The target is a bacterial 2-amino-4-deoxychorismate dehydrogenase.

Target sequence: MKPVRVLGISGSPRRNGNTELLIREFMRGAEAGGHKTELIILAELKISPCTSCGSCQKTGKCIINDDMQLMHKKLLEVDCIVFASPIYFCGVSAQLKSFIDRCQTLWSRKYILKQELISPDKGKRSGYFISTAGNKDYNKVFEGAIFTVKAIFNTLDIKYTGELFFKDMEHKGDILKHPDALKMAFEAGTSLGM

Starting nanobody, numbered sequentially along its chain: QVQLQESGGGLVQAGDSLRLSCAASGRTSSFKTMGWFRQAPGKEREFVAASFRSAYYADSVKGRFTISRNNAKNTVYLQMNSLKPEDTAVYYCVASEGIAYLFVNPSAPNTYWGQGTQVTVSS

Structure prediction before any mutation:
């Protein structure tokens, strides 16, 4: 098995919430599986929403000078991206959505400026989505978030390879009501690239 | 094209046992995850059991149901013991190249569903 670089992006709005604990276990599993890992906690960064100014359509660069400036390169260099977000109103968190919207810069490079985002020599890239929802009975609760994540993965030339979803996780600590959830996240991480 | 075929459903009495089978066709390699969901009348489809690296079970069936696989036959089994009337449902086989635990969206990527088999447990 060839080691890969794995970038985890936690969109949880608070530290140590259910979704952050899940992606931490996934990343721990990936590291145990021999991969290089980095976890970014979006709640700790300053990332303003896209303002729709259009500047990146001409330059391929975003004019907003905040922590997002460091993220575009990271997104293009890694072999695997893992997004994690709780569900709010059938979508990803505001933190993750703002991050995704700021990838408009990369969309503009690819589709407006017609640049190659990823070297043709780079191997296939994979993507994973980890999510939790408080609702225990609404099965379509993840569909909107899935569409959002698929759209950004498509822009980044990443195959949507896997997902890990848990319902009935409304409050901090609710992950303990699902004693196998953290074990499954770890096992999913160890299986990455296999 | 991948197809999943369930078998083994039926009508039984409370306390009885039943064994469900699900064979996957249309590919030569095994799936990372195979498992079972169920849907009772008027309710949402719910997780029952999954075979990944370990076996995982819903709390309502833990200790009574056992999931197993035969990877050479691309087949997953669900041994259901001590059946109760509340186990009455259509049981769906699920297989995934990714990891799809507790997710019941039929259009989820990398996940395949069988057509279902009815299990009815009379009191």
């Amino acid at each position: 098995m060839k080691p890969v670089r794995v970038l985890g992006i936690s969109g949880s709005p608070r530290r140590n919430g259910n979704t952050e604990l899940l992606i931490r276990e996934f990343m721990r599993g990936a590291e145990a599986g021999g991969h290089k890992t980095e976890l970014i906690i979006l709640a700790e960064l300053k990332i303003s929403p896209c303002t729709s100014c259009g500047s990146c359509q001409k330059t391929g660069k975003c004019i907003i000078n905040d922590d997002m400036q460091l993220m575009h390169k990271k997104l293009l260099e890694v072999d695997c991206i893992v997004f994690a977000s709780p569900i709010y109103f059938c979508g990803v968190s505001a933190q993750l959505k703002s991050f995704i919207d700021r990838c408009q810069t990369l969309w503009s490079r690819k589709y407006i400026l017609k640049q190659e985002l990823i070297s043709p020599d780079k191997g296939k890239r994979s993507g994973y989505f980890i999510s939790t929802a408080g609702n225990k009975d609404y099965n379509k609760v993840f569909e909107g978030a899935i569409f959002t994540v698929k759209a950004i993965f498509n822009t980044l030339d990443i195959k949507y390879t896997g997902e890990l979803f848990f319902k009935d996780m409304e409050h901090k600590g609710d992950i303990l009501k699902h004693p196998d959830a953290l074990k499954m996240a770890f096992e999913a991480g160890t299986s990455l690239g296999m | 094209q991948v197809q999943l075929q369930e078998s083994g459903g039926g009508l039984v009495q409370a306390g009885d046992s039943l064994r469900l089978s699900c064979a996957a066709s249309g590919r030569t390699s095994s799936f990372k995850t195979m498992g079972w969901f169920r849907q009772a009348p008027g309710k949402e489809r719910e997780f029952v059991a999954a075979s990944f690296r370990s076996a995982y079970y819903a709390d309502s069936v833990k200790g009574r149901f056992t999931i197993s696989r035969n990877n050479a036959k691309n087949t997953v089994y669900l041994q259901m013991n001590s059946l109760k009337p509340e186990d009455t449902a259509v049981y769906y086989c699920v297989a995934s190249e990714g990891i799809a635990y507790l997710f019941v969206n039929p259009s989820a990527p990398n996940t395949y569903w069988g057509q279902g088999t009815q299990v009815t447990v009379s009191s």

All structures and outcomes described here were computed, and none has been tested by experiment.

## Step 1: F52S and Y56I

Both mutations fell in the binder's CDR2, facing a target helix. Phe52 had rested on the target's Glu187, Ala188 and Ser191, while Tyr56 lay against Asp180, Lys183 and Met184 and hydrogen-bonded to Glu187. Scoring the pair suggested much poorer binding. No reliable pose emerged, perhaps because two broad rings were removed at once.

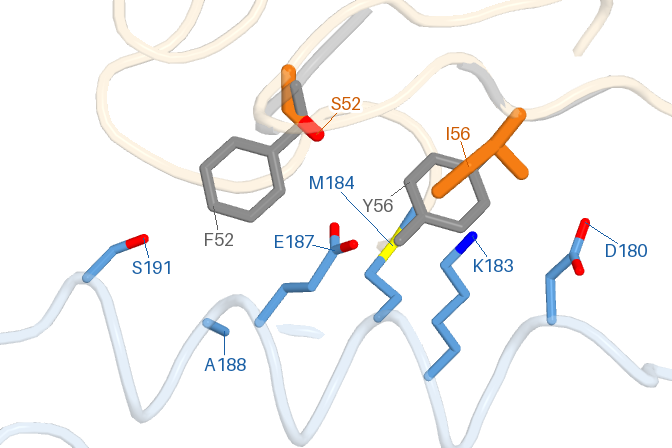
F52S and Y56I laid onto the earlier pose near target Met184 and Glu187, with old side chains gray, new ones orange and target residues blue. The close-ups each come from a single predicted structure, whose polar contacts are dashed; the text counts only contacts that most of the models share.

## Step 2: I99V, N105S, P106A and A108S

In CDR3, Ile99 had packed on the target's Ala188, Asn105 grazed Glu143 and Ile146, Pro106 had no lasting partner, and Ala108 brushed Glu163. Applied to the starting design, the set was predicted to favor binding, and it was kept. Val99 retained Ala188 and formed a backbone-to-backbone hydrogen bond with Glu163, while Ser105 and Ser108 bonded to Glu143 and Glu163, respectively. Small hydroxyl donors plausibly suited these acids, though no single mutation could be credited.

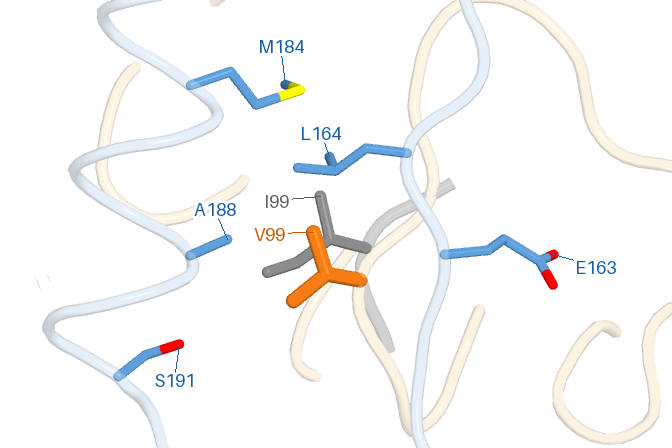
I99V beside target Glu163, Leu164 and Ala188.

## Step 3: K32P and S108Y

Lys32 in CDR1 had only skimmed the target's Tyr128, Ser191 and Met194; Ser108 bonded to Glu163. The pair was a predicted regression from the best design so far. Pro32 made no stable contact. Tyr108 reached the target's Phe142, Ile146 and Phe165, but the binder lost Val99's backbone bond and Phe103's packing on Asn139 and Phe142. The larger ring may have displaced its own loop.

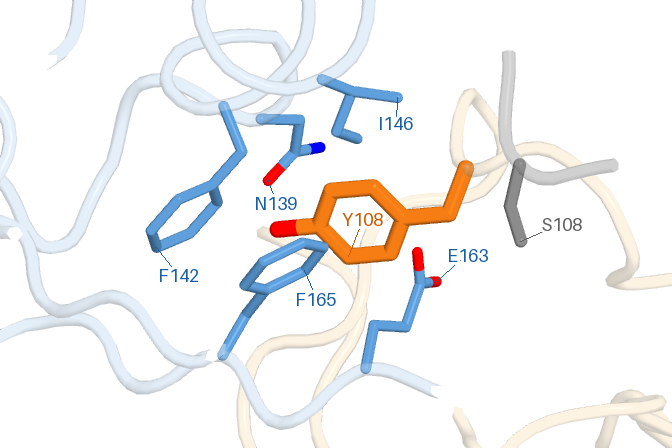
S108Y among target Phe142, Ile146, Glu163 and Phe165.

## Step 4: A100K and N110Y

In CDR3, Ala100 had lightly touched the target's Glu163, and Asn110 hydrogen-bonded to the backbone of Tyr160. According to the model, these mutations likely diminished binding sharply. Lys100 formed a salt bridge with Glu163, but Tyr110 found no steady partner, and the binder's Phe103 again lost packing. A new charge pair apparently could not offset the disturbed loop.

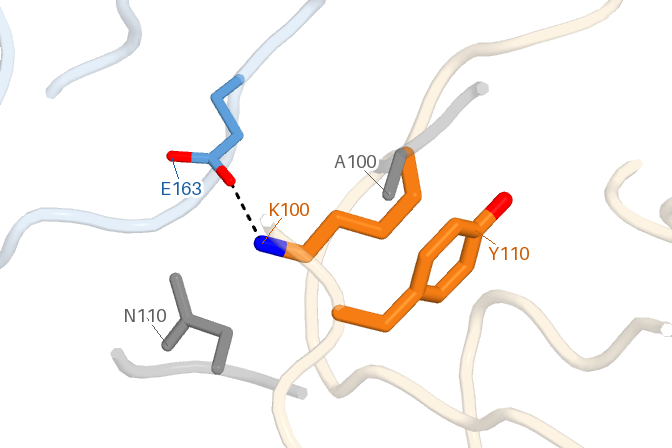
A100K and N110Y near target Glu163, with the old binder laid onto the new pose.

## Step 5: Y56L and S107M

Tyr56 had covered the target's Asp180, Lys183, Met184 and Glu187, while Ser107 in CDR3 grazed Glu143, Ile146 and Lys150. The prediction was for much poorer binding. Met107 packed on Glu143 and Phe147, but Leu56 held only Asp180 and Met184, and the binder's Phe103 left the target's Phe165. A branched chain probably could not span the helix as a flat ring did.

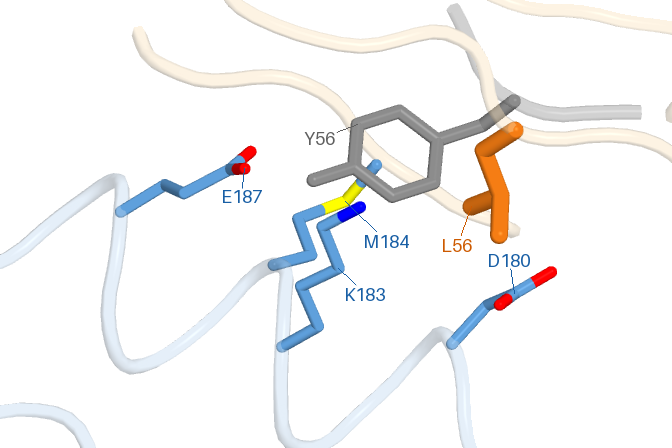
Y56L facing target Asp180, Lys183, Met184 and Glu187.

## Step 6: Y56R and S105N

Tyr56 had hydrogen-bonded to the target's Glu187, and Ser105 to Glu143. Applied to the best design so far, the mutations strongly disfavored binding in the model, which gave no trustworthy pose. Arginine might have paired with the nearby acids, but it would also have faced the target's Lys183 and given up the ring's packing.

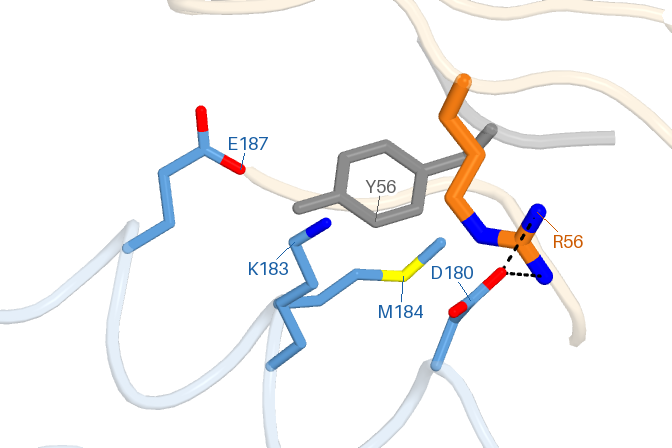
Y56R near target Asp180, Lys183, Met184 and Glu187.

## Step 7: S54F and G98K

Ser54 in CDR2 had bonded to the target's Glu187 through both side chain and backbone; Gly98 in CDR3 lay just within reach of Thr161 and Gly162. This was a large predicted regression, with no dependable pose. Phenylalanine could not replace serine's hydroxyl bond, and the lysine may have been repelled by the target's Lys150.

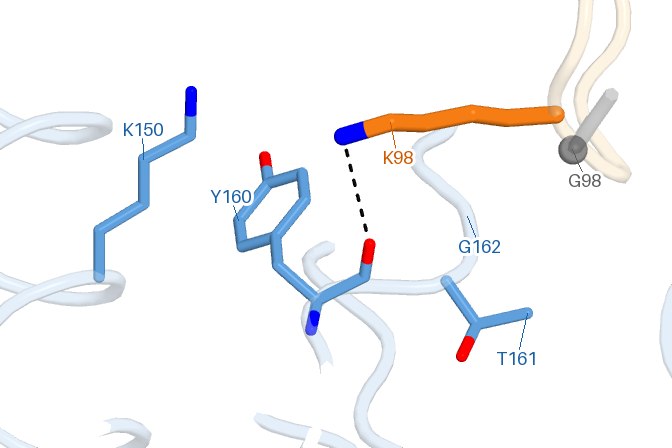
G98K near target Lys150, Tyr160, Thr161 and Gly162.

## Step 8: R53L and L102Y

Arg53 in CDR2 had leaned on the target's Glu187, and Leu102 in CDR3 on Phe166. From what the model said, the pair likely enhanced binding, and both were carried forward. Leu53 still packed on Glu187, suggesting that no positive charge was needed there. Tyr102 kept Phe166 and added Met184. This wider hydrophobic contact may have outweighed the loss of the bond from the binder's Ser105 to Glu143.

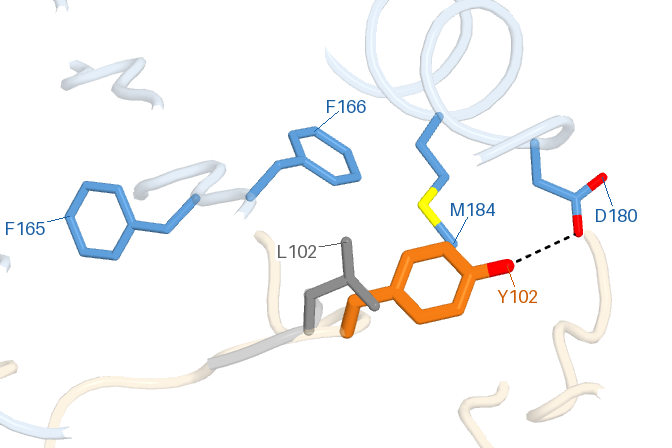
L102Y beside target Phe166 and Met184.

## Step 9: K32R, F52L, L53V and S108E

Lys32 had packed on the target's Met194, Phe52 on Glu187, Ala188 and Ser191, and Leu53 on Glu187; Ser108 grazed Glu163. Scoring suggested far weaker binding, and the pose was uncertain. Removing the ring at position 52 and placing an acid near the target's Glu163 were both plausible causes, but could not be separated.

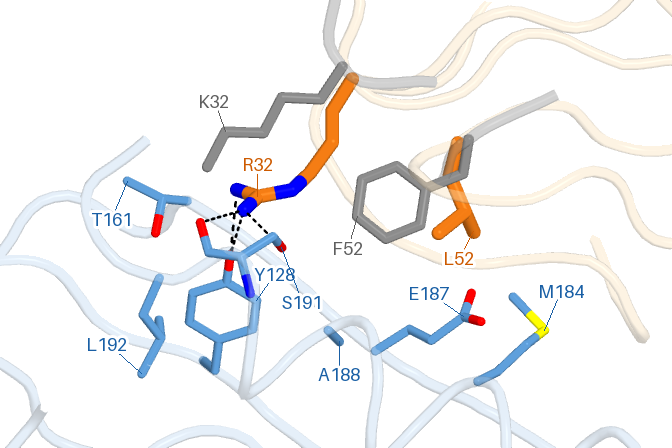
K32R and F52L near target Tyr128, Glu187, Ala188 and Ser191.

## Step 10: L53K, G98Y and Y101F

Leu53 had rested on the target's Glu187, Gly98 had brushed Thr161 and Gly162, and Tyr101 in CDR3 had packed on Leu164 and Met184. Together the mutations were predicted to disfavor binding. Lys53 bonded to Thr190, Tyr98 packed on Thr161, and Phe101 kept both partners. The binder's Ser107 lost the target's Ile146, but the contacts offered little other explanation.

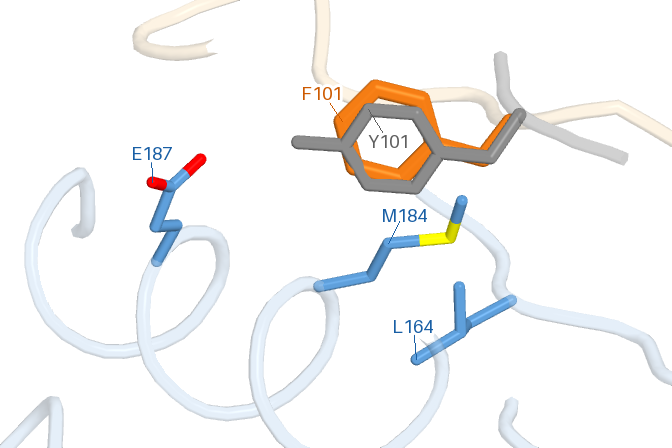
Y101F beside target Leu164 and Met184.

## Step 11: Y56F and Y101F

Each mutation removed a hydroxyl. Tyr56 had lain along the target helix and bonded to Glu187; Tyr101 touched Leu164 and Met184. The result was a predicted improvement on the best design so far, and both were retained. Phe56 packed on Asp180, Lys183, Met184 and Glu187, Phe101 stayed on Met184, and the binder's Leu53 gained the target's Thr190 and Met194. Position 56 seemed to need its ring more than its hydrogen bond.

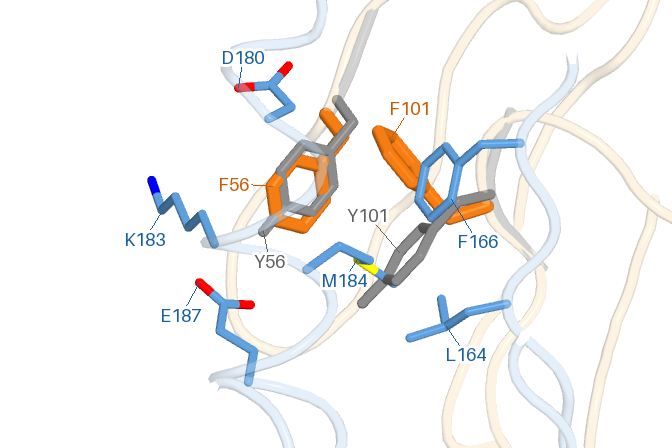
Y56F and Y101F around target Leu164, Lys183, Met184 and Glu187.

## Step 12: G98L and F103Y

Gly98 had scarcely met the target's Thr161, whereas Phe103 in CDR3 nestled among Asn139, Phe142, Phe165 and Lys167. The model indicated that binding likely diminished. Leu98 spread over the target from Tyr160 to Glu163, but Tyr103 packed only on Phe165 and Phe166, and the binder's Leu53 lost its added contacts. The hydroxyl may have fitted poorly where the plain ring had sat.

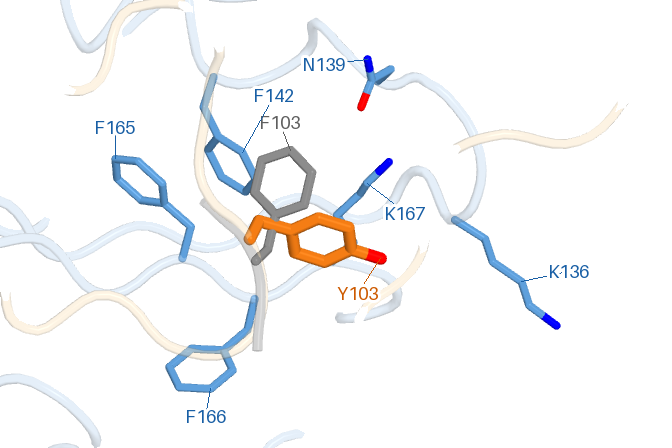
F103Y near target Asn139, Phe142, Phe165 and Phe166.

## Step 13: F103Y and V104G

Phe103 had occupied that same target patch, and neighboring Val104 grazed Glu163. Scoring these mutations suggested poorer binding. Tyr103 had no persistent contact, and Gly104 only brushed the target's Asn139. Two setbacks sharing F103Y cast suspicion on the hydroxyl, although it was never tested alone.

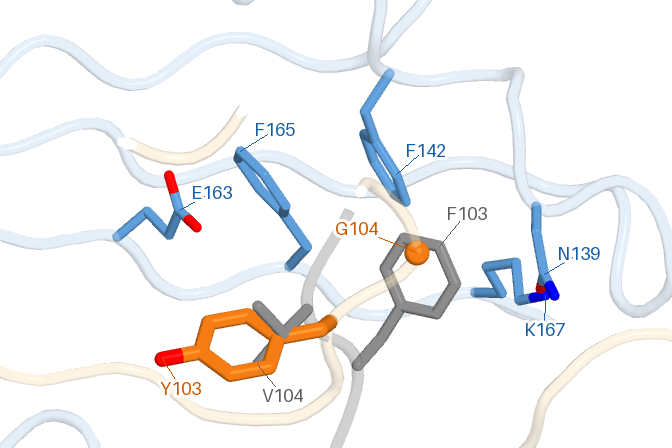
F103Y and V104G near target Asn139, Phe142, Glu163 and Phe165.

## Step 14: F56H, Y57I, V99I and F101I

Phe56 had spanned the target helix, with Tyr57 just reaching Asp180. Val99 packed on Tyr128, Leu164 and Ala188, and Phe101 on Met184. The set was computed to disfavor binding strongly. His56 bonded to Glu187 but packed only on Met184, Ile57 made no lasting contact, Ile99 lost Leu164, and Ile101 kept Met184. Once more, a hydrogen bond at position 56 seemed a poor substitute for broad packing.

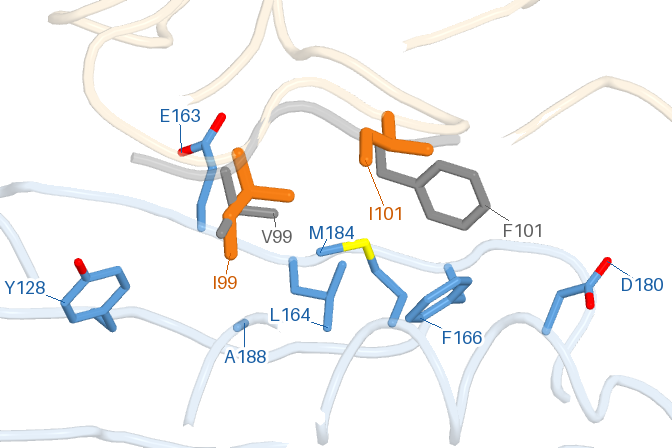
V99I and F101I near target Tyr128, Leu164, Met184 and Ala188.

## Step 15: V104A and N110P

Val104 had lightly contacted the target's Glu163, and Asn110 bonded to the Tyr160 backbone. The pair was a large predicted regression. Neither new residue held a contact, and the binder lost Glu97's salt bridge to the target's Lys159. Proline cannot donate a hydrogen bond; as in step 4, removing the asparagine may have unmoored this end of CDR3.

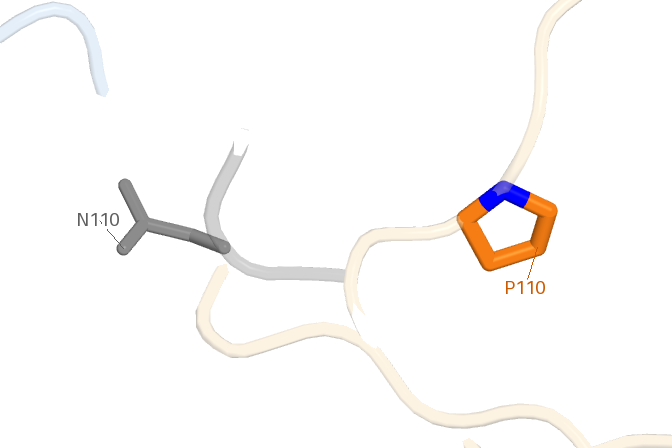
N110P, with the old binder laid onto the new pose and no target residue close enough to draw.

## Step 16: E97L, G98L and V104G

In CDR3, Glu97 had formed a salt bridge with the target's Lys159, while Gly98 and Val104 had grazed Thr161 and Glu163, respectively. By the model's account, the mutations likely enhanced binding, and all were kept. The pose shifted. Leu97 had no steady partner, Leu98 packed on Tyr160, Thr161 and Glu163, and Gly104 lay near Lys167 and Asp168. The binder's Phe47 gained the target's Met184, and the backbones of Leu53 and Tyr57 bonded to Glu187 and Asp180. G98L and V104G had each accompanied F103Y in setbacks, so their value may have depended on context, with glycine perhaps letting the loop resettle.

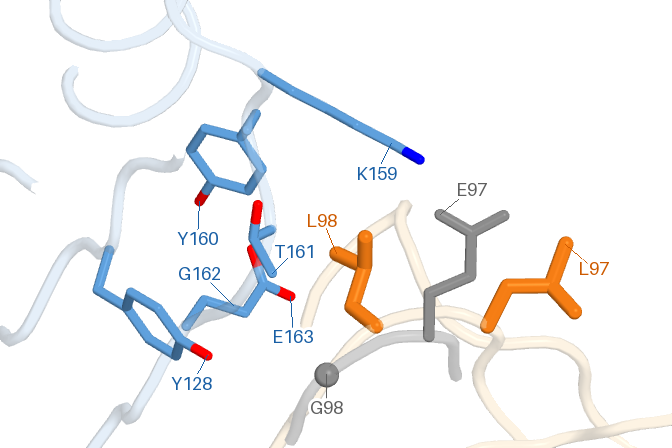
E97L and G98L near target Lys159, Tyr160, Thr161 and Glu163.

## The resulting design

Step 16 gave the best design overall, predicted to bind far better than the start through a confidently modelled interface.

Final sequence: QVQLQESGGGLVQAGDSLRLSCAASGRTSSFKTMGWFRQAPGKEREFVAASFLSAFYADSVKGRFTISRNNAKNTVYLQMNSLKPEDTAVYYCVASLLVAFYFGSASSPNTYWGQGTQVTVSS

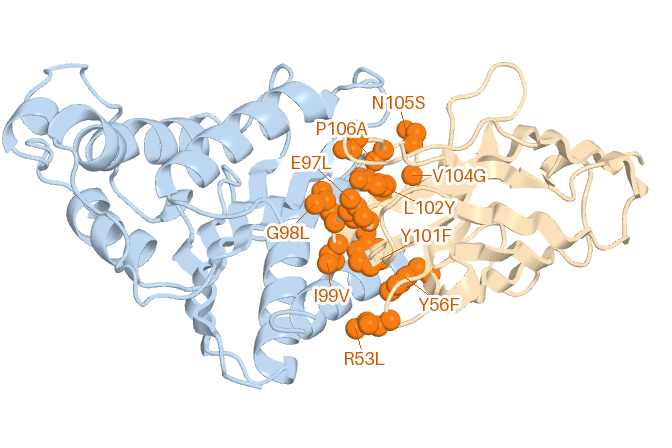
The whole final complex, with the target pale blue, the binder pale orange and side chains differing from the start as orange spheres.

## What the predictions favored

The predictions favored a CDR3 laid along the target's strand, with binder residues 99, 101 and 103 pairing backbone to backbone with Thr161, Glu163, Phe165 and Lys167. Nonpolar side chains accompanied that pairing: Leu98 on the target's Tyr160, Val99 on Tyr128 and Ala188, Phe101 on Leu164 and Met184, and Phe103, in the shifted pose, on Phe166, Met169 and Met184. The binder's Tyr102, Ser108 and Asn110 supplied hydrogen bonds to the target's Glu163, and Ser105 bonded to Lys167 and Asp168.

Against the target helix from Asp180 to Ser191, the favored binder had phenylalanines at 52 and 56, leucine at 53, and a small serine at 54 bonding to Glu187.

Always in combination with other mutations, the model disfavored losing the six-membered rings at binder positions 52 and 56, adding a hydroxyl at 103, placing a bulky or acidic residue at 108, and replacing Asn110. A new salt bridge or hydrogen bond was no assurance of better predicted binding when existing packing was lost.